Side-chain swaps in a minibinder for the Lj965 prophage protein

The target was the Lj965 prophage protein from Cytophagales.

Target sequence: MSLAQTEAVQLFDLKKYQIDNLSVNFPLQGQSIEIELQNQGGRIRFIADIDNANEFVKKAKFQMRYKKVFSLRRLDLNGNHRNPPENAPSSLFEGYENYVFNKEDHIHFYIEGYGERWALPLAKFPEIGIKETDDLFEKMQKFFKYCNVEKLTVNKLLDL

Starting binder sequence: MSKKEKLIKKIYELMIPFSPAKIEKVRKKVFGPKATRNLHIYSIAQLEKMAEELEKLIEEIKK

A model of the two together, with the target as the first chain:
């Protein structure tokens, strides 16, 4: 199964709405959650992944998926990754062939033929508005706003 | 594939790094306040302006 690049871009552009109205709690460290979303017409389904599953280090992942298998965008906080060695998908990725992210915030992009293996530093995208001083909940909210999600009903639990 | 279809494909490839909100601003700047997502309704000259605008934004990010 493959997803054409133009389709992936069109899907990412769609406004996305949470299917149910139930509030969910932001996952505690060591946990992850999935939230089902749909487009305005309800015919296209997405999943918002909120992964706080690493119990021992401050890593997190937030992801927008289509058809359960296509990662349209993923934000990896404090993560590790090596980009592909060649075939930069646009001039923006030139210079990032074989680039190694070592405990560095980065965004993975869906690229036809590469899945989500191409990434760029989060610092290249100040317009997303994610700041180092934001807490994890704030970073999650800003990432899904960037993914065109209208509203998520995710509760921030008090730390005690 | 026609020249127009190739240009539309190029525009979608240029859109990859940008948020939907940023892309909407580009559409309205290039096509006006009633811009639509259906690029096939625009002329080749209008689509070339959209591609140029996206290329400028990419160069600003690359710096």
């Amino acid at each position: 199964m493959s997803l054409a690049q133009t389709e992936a871009v069109q899907l990412f552009d769609l406004k996305k709405y949470q299917i149910d109205n139930l509030s969910v709690n932001f996952p505690l460290q060591g946990q992850s959650i999935e939230i089902e979303l749909q487009n305005q017409g309800g015919r296209i389904r997405f999943i918002a992944d909120i992964d706080n599953a690493n119990e021992f280090v401050k890593k997190a992942k937030f992801q927008m998926r289509y058809k359960k298998v296509f990662s349209l965008r993923r934000l990896d906080l404090n993560g590790n990754h090596r980009n592909p060695p060649e075939n930069a998908p646009s001039s923006l990725f030139e210079g990032y062939e074989n680039y190694v992210f070592n405990k560095e915030d980065h965004i993975h992009f869906y690229i036809e033929g590469y899945g989500e293996r191409w990434a760029l530093p989060l610092a290249k995208f100040p317009e997303i508005g994610i700041k180092e001083t934001d807490d994890l909940f704030e970073k999650m909210q800003k990432f899904f706003k960037y993914c065109n999600v209208e509203k998520l009903t995710v509760n921030k639990l008090l730390d005690l | 594939m026609s020249k127009k279809e190739k240009l539309i494909k190029k525009i979608y490839e240029l859109m990859i790094p940008f948020s939907p909100a940023k892309i909407e601003k580009v559409r309205k700047k290039v096509f006006g306040p009633k811009a639509t997502r259906n690029l096939h309704i625009y002329s080749i000259a209008q689509l070339e302006k959209m591609a140029e605008e996206l290329e400028k934004l990419i160069e600003e990010i690359k710096k």

The structures and binding outcomes described here were all computed, and none was measured.

The first mutant changed the binder's isoleucine 23, a second-helix residue without lasting target contact, to leucine. The swap was predicted to be beneficial and entered the parent sequence, the best design so far. Leu23 grazed the target's Asp13, while the binder's Ile58 loosened against the target's Leu92. Leucine may suit the helix better, since the contacts explained little.

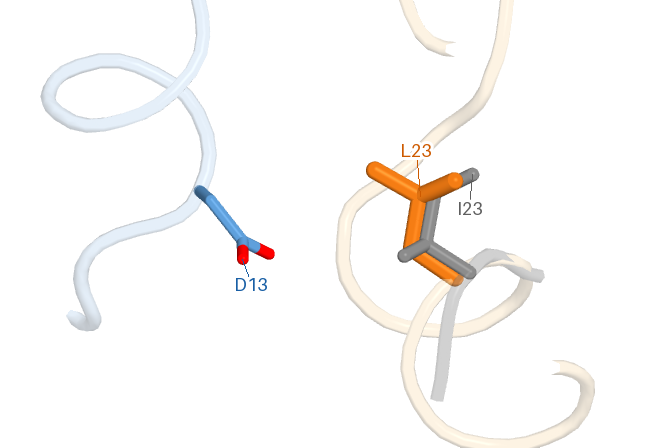
Isoleucine 23 to leucine near Asp13, with the old side chain gray, the new one orange and target residues blue. These views use one predicted model apiece and draw its polar contacts as dashes; only those that persist from model to model count as bonds in the text.

The next mutant combined serine 19 to threonine, proline 20 to methionine and lysine 63 to glutamate. Ser19, in a loop, had touched the target's Tyr146, and Pro20, opening the second helix, its Phe12, Asp13 and Asn148; Lys63 had been free. The set was predicted to be strongly deleterious. Thr19 additionally reached the target's Glu127, but Met20 retained only Asn148, and the binder's Arg27 lost its salt bridge to Asp13. Removing the rigid proline may have unsettled this region.

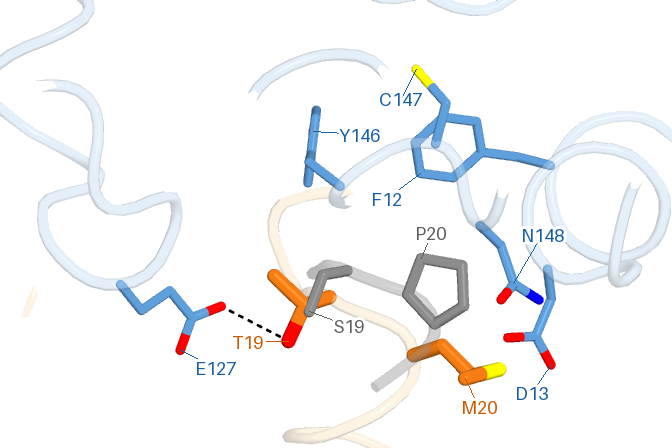
Proline 20 to methionine and serine 19 to threonine, with target Phe12, Asp13, Glu127, Tyr146 and Asn148.

Proline 17 to tyrosine was paired with proline 20 to glutamine. Pro17, in the loop after the first helix, had rested against the target's Leu92 and Phe125, and Pro20 against its Phe12, Asp13 and Asn148. By the model, this mutant was far less likely to bind. It could not be placed reliably, perhaps because the prolines had shaped the connecting turn.

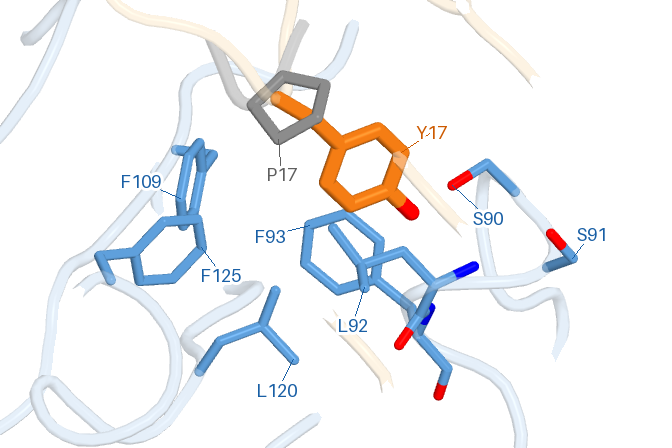
Proline 17 to tyrosine, overlaid on the parent's pose, near target Leu92, Phe93, Phe109 and Phe125.

Lysine 22 to arginine, isoleucine 41 to leucine and isoleucine 61 to methionine came together. Only Ile61, in the third helix, had engaged the target, at Leu92 and Lys124. Predicted to be helpful, all three joined the parent sequence. Arg22 formed a salt bridge with the target's Glu127, Leu41 stayed clear, and Met61 lay against its Leu92 and Phe125, with a backbone hydrogen bond to Lys124. Flexible methionine may suit that hydrophobic patch, though its contribution was not isolated.

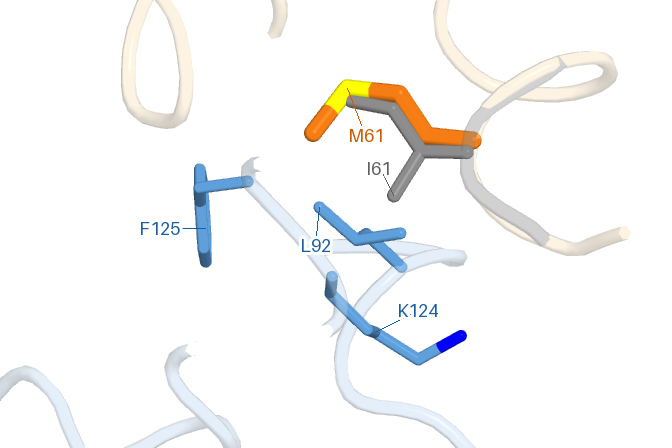
Isoleucine 61 to methionine beside target Leu92, Lys124 and Phe125.

Tyrosine 12 to aspartate altered a first-helix residue that had covered the target's Thr6, Val9 and Gln10 and hydrogen-bonded to Gln10. The prediction was severely harmful. Asp12 touched and hydrogen-bonded to Thr6 alone. A short, charged side chain apparently could not replace the ring's broad contact.

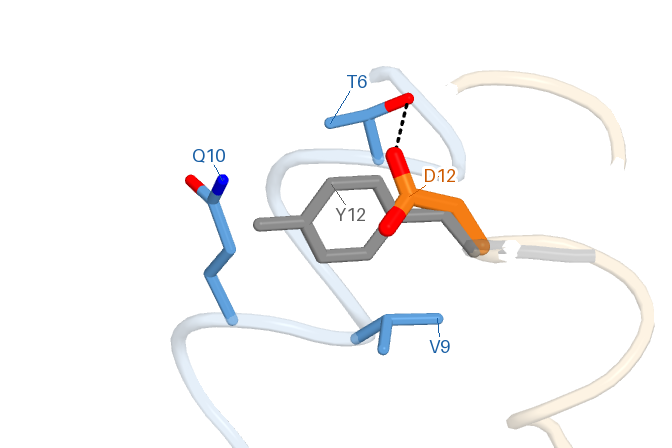
Tyrosine 12 to aspartate beside target Thr6, Val9 and Gln10.

Tyrosine 12 to tryptophan was then combined with lysine 62 to tryptophan. Tyr12 had spanned the target's Thr6, Val9 and Gln10, and Lys62, in the third helix, its Ser91 and Leu92. The pair was predicted to be highly deleterious. Trp62 spread over the target's Leu92, Leu120, Lys124 and Phe125, but Trp12 kept only Thr6, and the binder's Ile16 and Met61 shed contacts. The bulky rings may have displaced the binder.

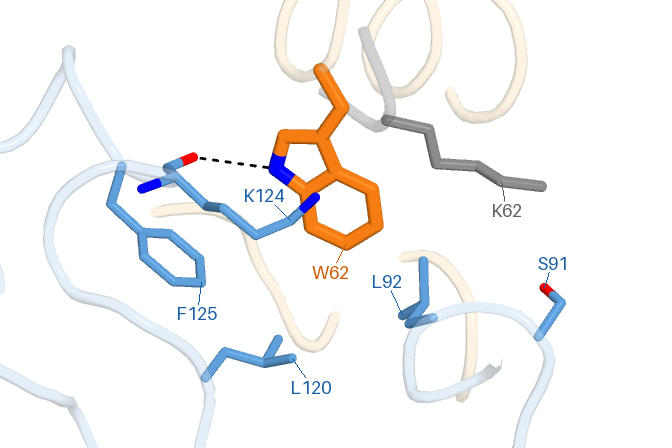
Lysine 62 to tryptophan among target Ser91, Leu92, Leu120, Lys124 and Phe125.

Glutamate 13 to lysine, leucine 14 to methionine and valine 26 to isoleucine changed helical binder residues with no persistent target contact. The combination was predicted to be neutral and was not kept. Only Lys13 brushed the target, at Pro89, suggesting that these positions were peripheral.

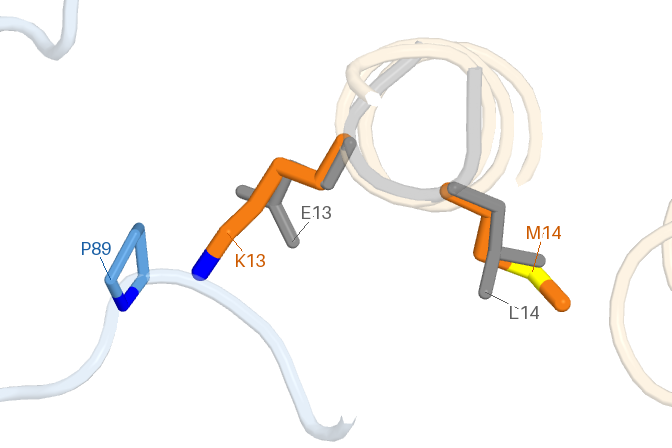
Glutamate 13 to lysine and leucine 14 to methionine, with target Pro89.

Glutamate 13 to lysine was also tried alone, again replacing a binder residue with no partner. It was predicted to be harmless, and the parent sequence stood. Lys13 stayed off the target, so its charge probably mattered little.

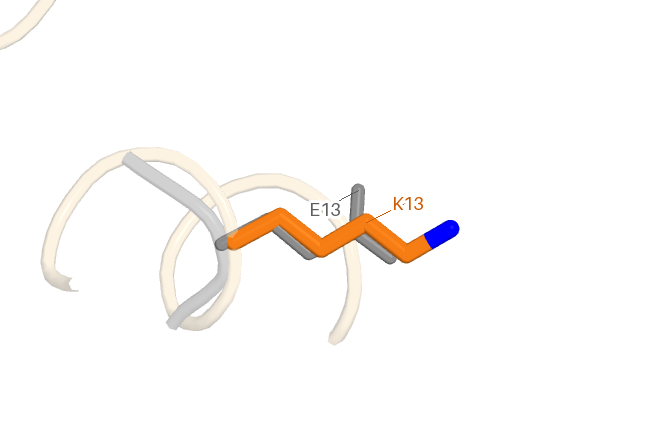
Glutamate 13 to lysine, with no target residue close enough to draw.

Methionine 15 to lysine accompanied proline 20 to tyrosine. Met15, in the first helix, had touched the target's Val9, and Pro20 its Phe12, Asp13 and Asn148. The model made this mutant less likely to bind. Lys15 still met Val9, but Tyr20 missed Phe12, and the bridge from the binder's Arg27 to Asp13 broke. Either a charge beside valine or the loss of proline could have been responsible.

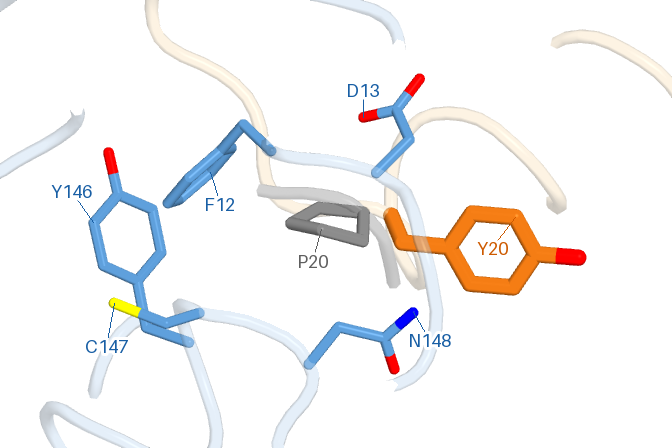
Proline 20 to tyrosine near target Phe12, Asp13 and Asn148.

Tyrosine 12 to histidine was made with isoleucine 16 to tyrosine. Tyr12 had contacted the target's Thr6, Val9 and Gln10; Ile16, ending the first helix, had touched its Gln5 and Ile111 and made a backbone hydrogen bond to Arg73. A strongly harmful effect was predicted. Tyr16 left Gln5 and reached the target's Ser90, Phe93 and Phe109, while His12 lost Val9 and the hydrogen bond to Gln10. The added contacts seemingly did not offset those lost.

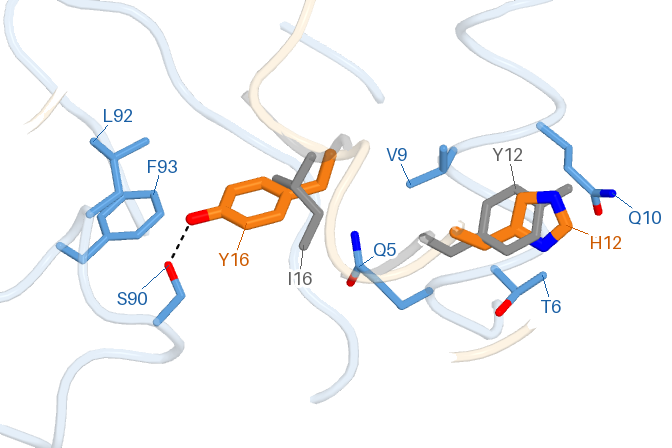
Isoleucine 16 to tyrosine and tyrosine 12 to histidine, with target Gln5, Thr6, Val9, Gln10, Ser90 and Phe93.

Phenylalanine 18 to isoleucine and threonine 36 to glycine both fell in loops. Phe18 had skimmed the target's Phe12 and Arg73, and Thr36 had no partner. These swaps were predicted to be beneficial and passed into the parent sequence. Neither new residue contacted the target, but the binder's Arg22 settled against Glu127, Leu23 against Asp13, and Arg37 hydrogen-bonded to the Asp13 backbone. The effect was probably indirect, through loop shape.

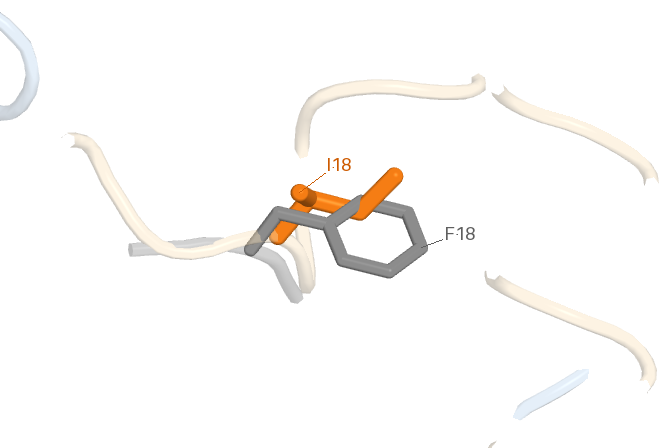
Phenylalanine 18 to isoleucine, with no target residue close enough to draw.

Arginine 37 to phenylalanine replaced a loop residue that had held the target's Asp13 by a salt bridge and a hydrogen bond to its backbone. This was predicted to be deleterious. Phe37 only grazed Asp13, and the binder's Leu23 slipped from it. The likely cause was that a nonpolar ring offers neither charge nor a hydrogen-bond donor.

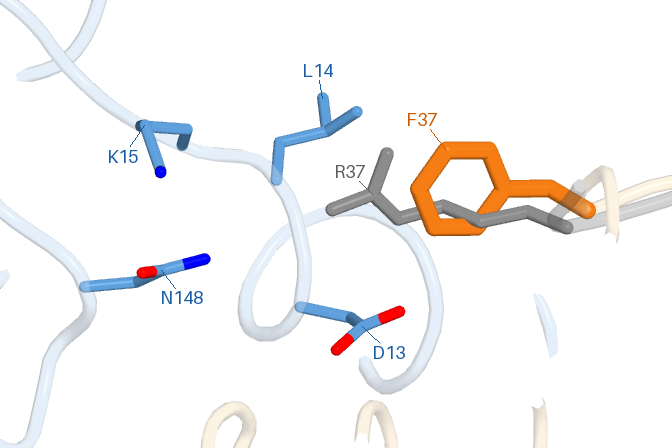
Arginine 37 to phenylalanine near target Asp13, Leu14, Lys15 and Asn148.

Arginine 22 to glutamate reversed a second-helix charge that had paired with the target's Glu127. The swap was predicted to be neutral and was not adopted. Glu22 made no lasting contact, so the bridge appeared dispensable, perhaps because it was exposed to water.

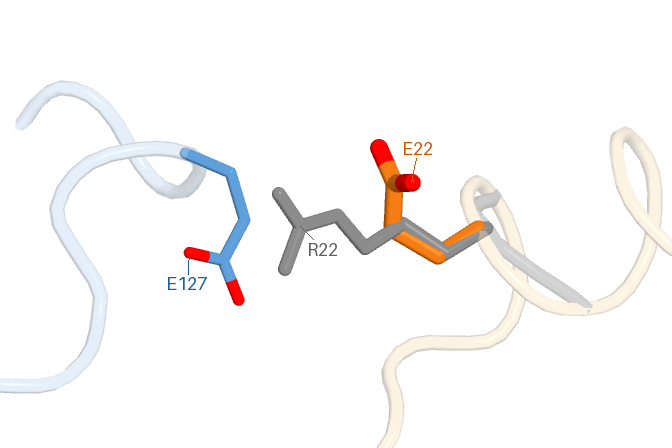
Arginine 22 to glutamate near target Glu127.

Another mutant carried tyrosine 12 to asparagine, proline 20 to alanine and leucine 23 to glutamine. Tyr12 had lain on the target's Thr6, Val9 and Gln10, Pro20 on its Phe12, Asp13 and Asn148, and Leu23 on Asp13. Binding became much less likely by the model. No dependable arrangement emerged, plausibly because several neighboring supports were removed at once.

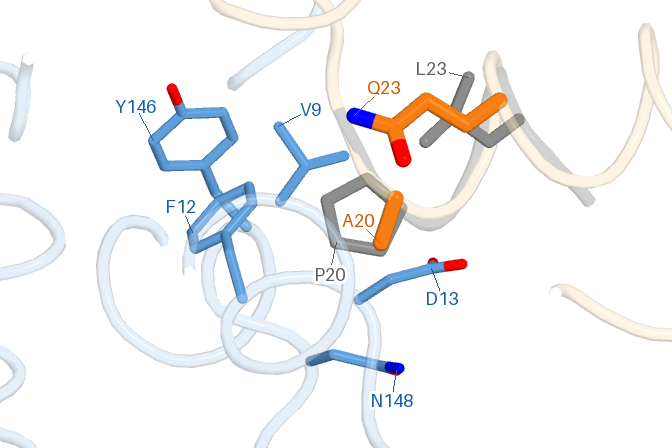
Proline 20 to alanine and leucine 23 to glutamine, with target Phe12, Asp13 and Asn148.

Tyrosine 12 to aspartate returned alongside isoleucine 58 to leucine and methionine 61 to leucine. Besides Tyr12's contacts with the target's Thr6, Val9 and Gln10, Ile58 had brushed its Ser91 and Leu92, and Met61 had touched Leu92 and Phe125. The mutant was predicted to be very harmful. Asp12 again held only Thr6, Leu58 changed little, and Leu61 lost Phe125. Given its earlier effect alone, the aspartate probably accounted for much of this.

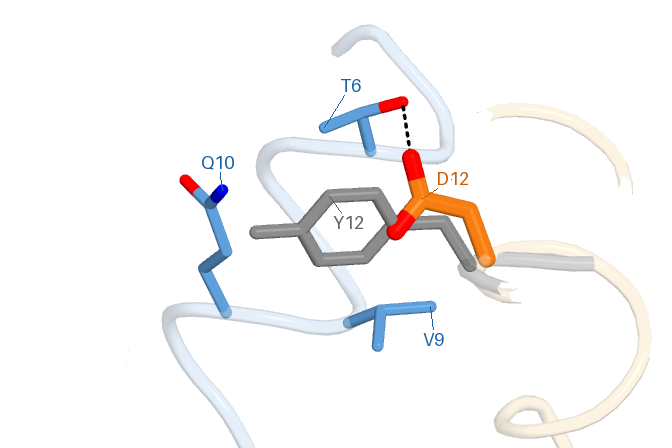
Tyrosine 12 to aspartate, in the combined mutant, beside target Thr6, Val9 and Gln10.

Lysine 62 to glutamate changed a residue that had touched the target's Ser91 and Leu92 and hydrogen-bonded to Ser91. Predicted to be harmless, it left the parent sequence in place. Glu62 preserved the hydrogen bond and the Leu92 contact, suggesting that a long polar side chain of either charge could serve.

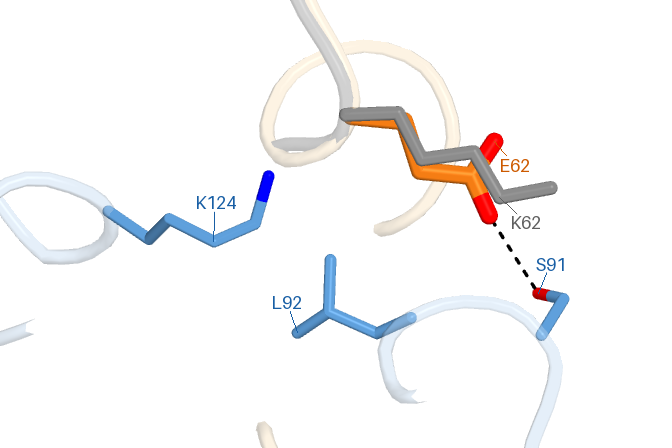
Lysine 62 to glutamate beside target Ser91, Leu92 and Lys124.

Arginine 27 to glutamate affected the second helix, where Arg27 had formed a salt bridge with the target's Asp13. The reversal was predicted to be harmful. Glu27 found no partner, and the binder's Leu23 and Arg37 each lost a contact with Asp13. Unlike the bridge at position 22, this one seemed to support a wider network.

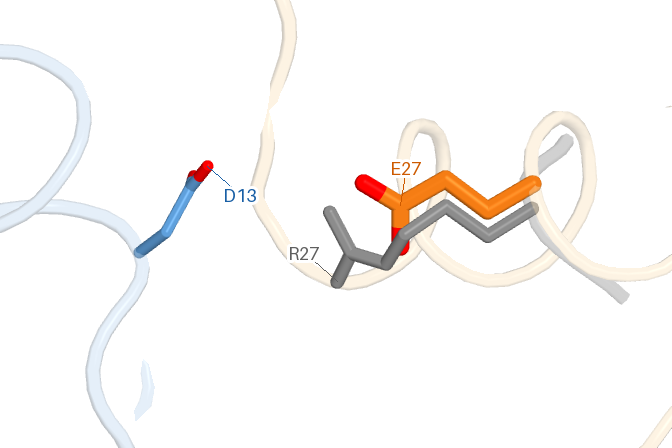
Arginine 27 to glutamate near target Asp13.

Methionine 15 to lysine was next paired with leucine 23 to isoleucine. Met15 had leaned on the target's Val9, and Leu23 on its Asp13. The model rated binding less likely. Lys15 kept Val9, but Ile23 scarcely reached Asp13, and the binder's Arg37 lost its hydrogen bond there. This agreed with the earlier preference for leucine, although lysine may have contributed.

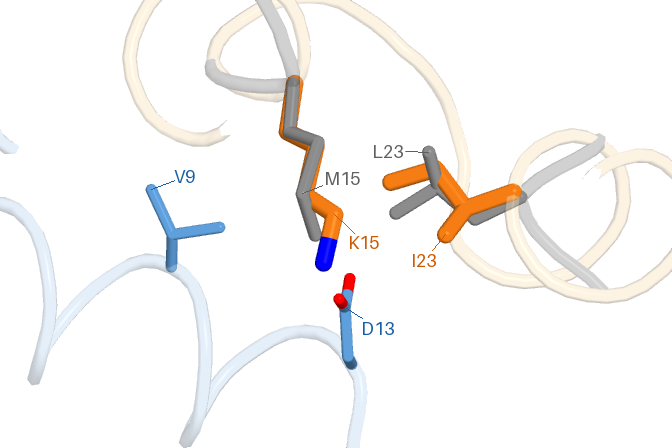
Methionine 15 to lysine and leucine 23 to isoleucine, with target Val9 and Asp13.

Leucine 23 to aspartate was combined with isoleucine 58 to leucine. Leu23 had rested on the target's Asp13, and Ile58 had lightly touched its Ser91 and Leu92. The pair was predicted to be deleterious. Leu58 behaved much like isoleucine, whereas Asp23 put a negative charge beside Asp13, making repulsion the likelier explanation.

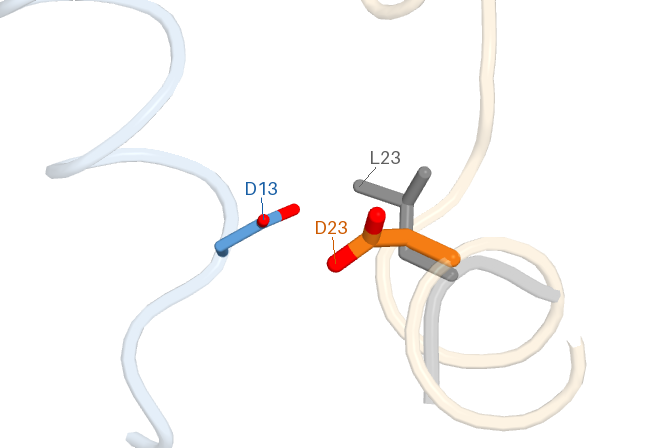
Leucine 23 to aspartate near target Asp13.

The best design therefore carried Ile18, Arg22, Leu23, Gly36, Leu41 and Met61. Its interface was confidently modelled, and it was predicted to be far more likely to bind than the starting binder.

Final binder sequence: MSKKEKLIKKIYELMIPISPARLEKVRKKVFGPKAGRNLHLYSIAQLEKMAEELEKLIEEMKK

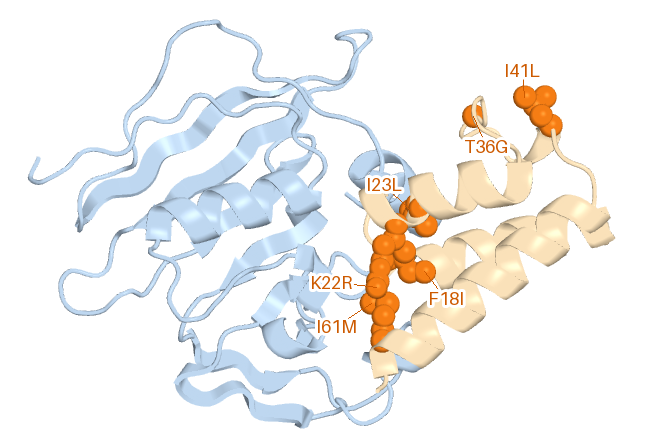
The final complex, with the target pale blue, the binder pale orange and the changed side chains as orange spheres.

The predictions favored tyrosine at binder position 12, spanning the target's Thr6, Val9 and Gln10; every mutant replacing it fared far worse. Around the target's Asp13, they favored arginines at binder positions 27 and 37 and leucine at 23, and disfavored acidic side chains at 23 or 27. They also supported keeping the binder's Met15, Ile16, Pro17 and Pro20, with methionine at 61 against the target's Leu92 and Phe125, although these were tested only in combinations. Binder positions 13, 22 and 62 tolerated either charge. Mutants with larger aromatic rings at 16 or 62 gained contacts yet fared far worse, though both also lacked Tyr12, so the predictions gave no reason to add bulk there.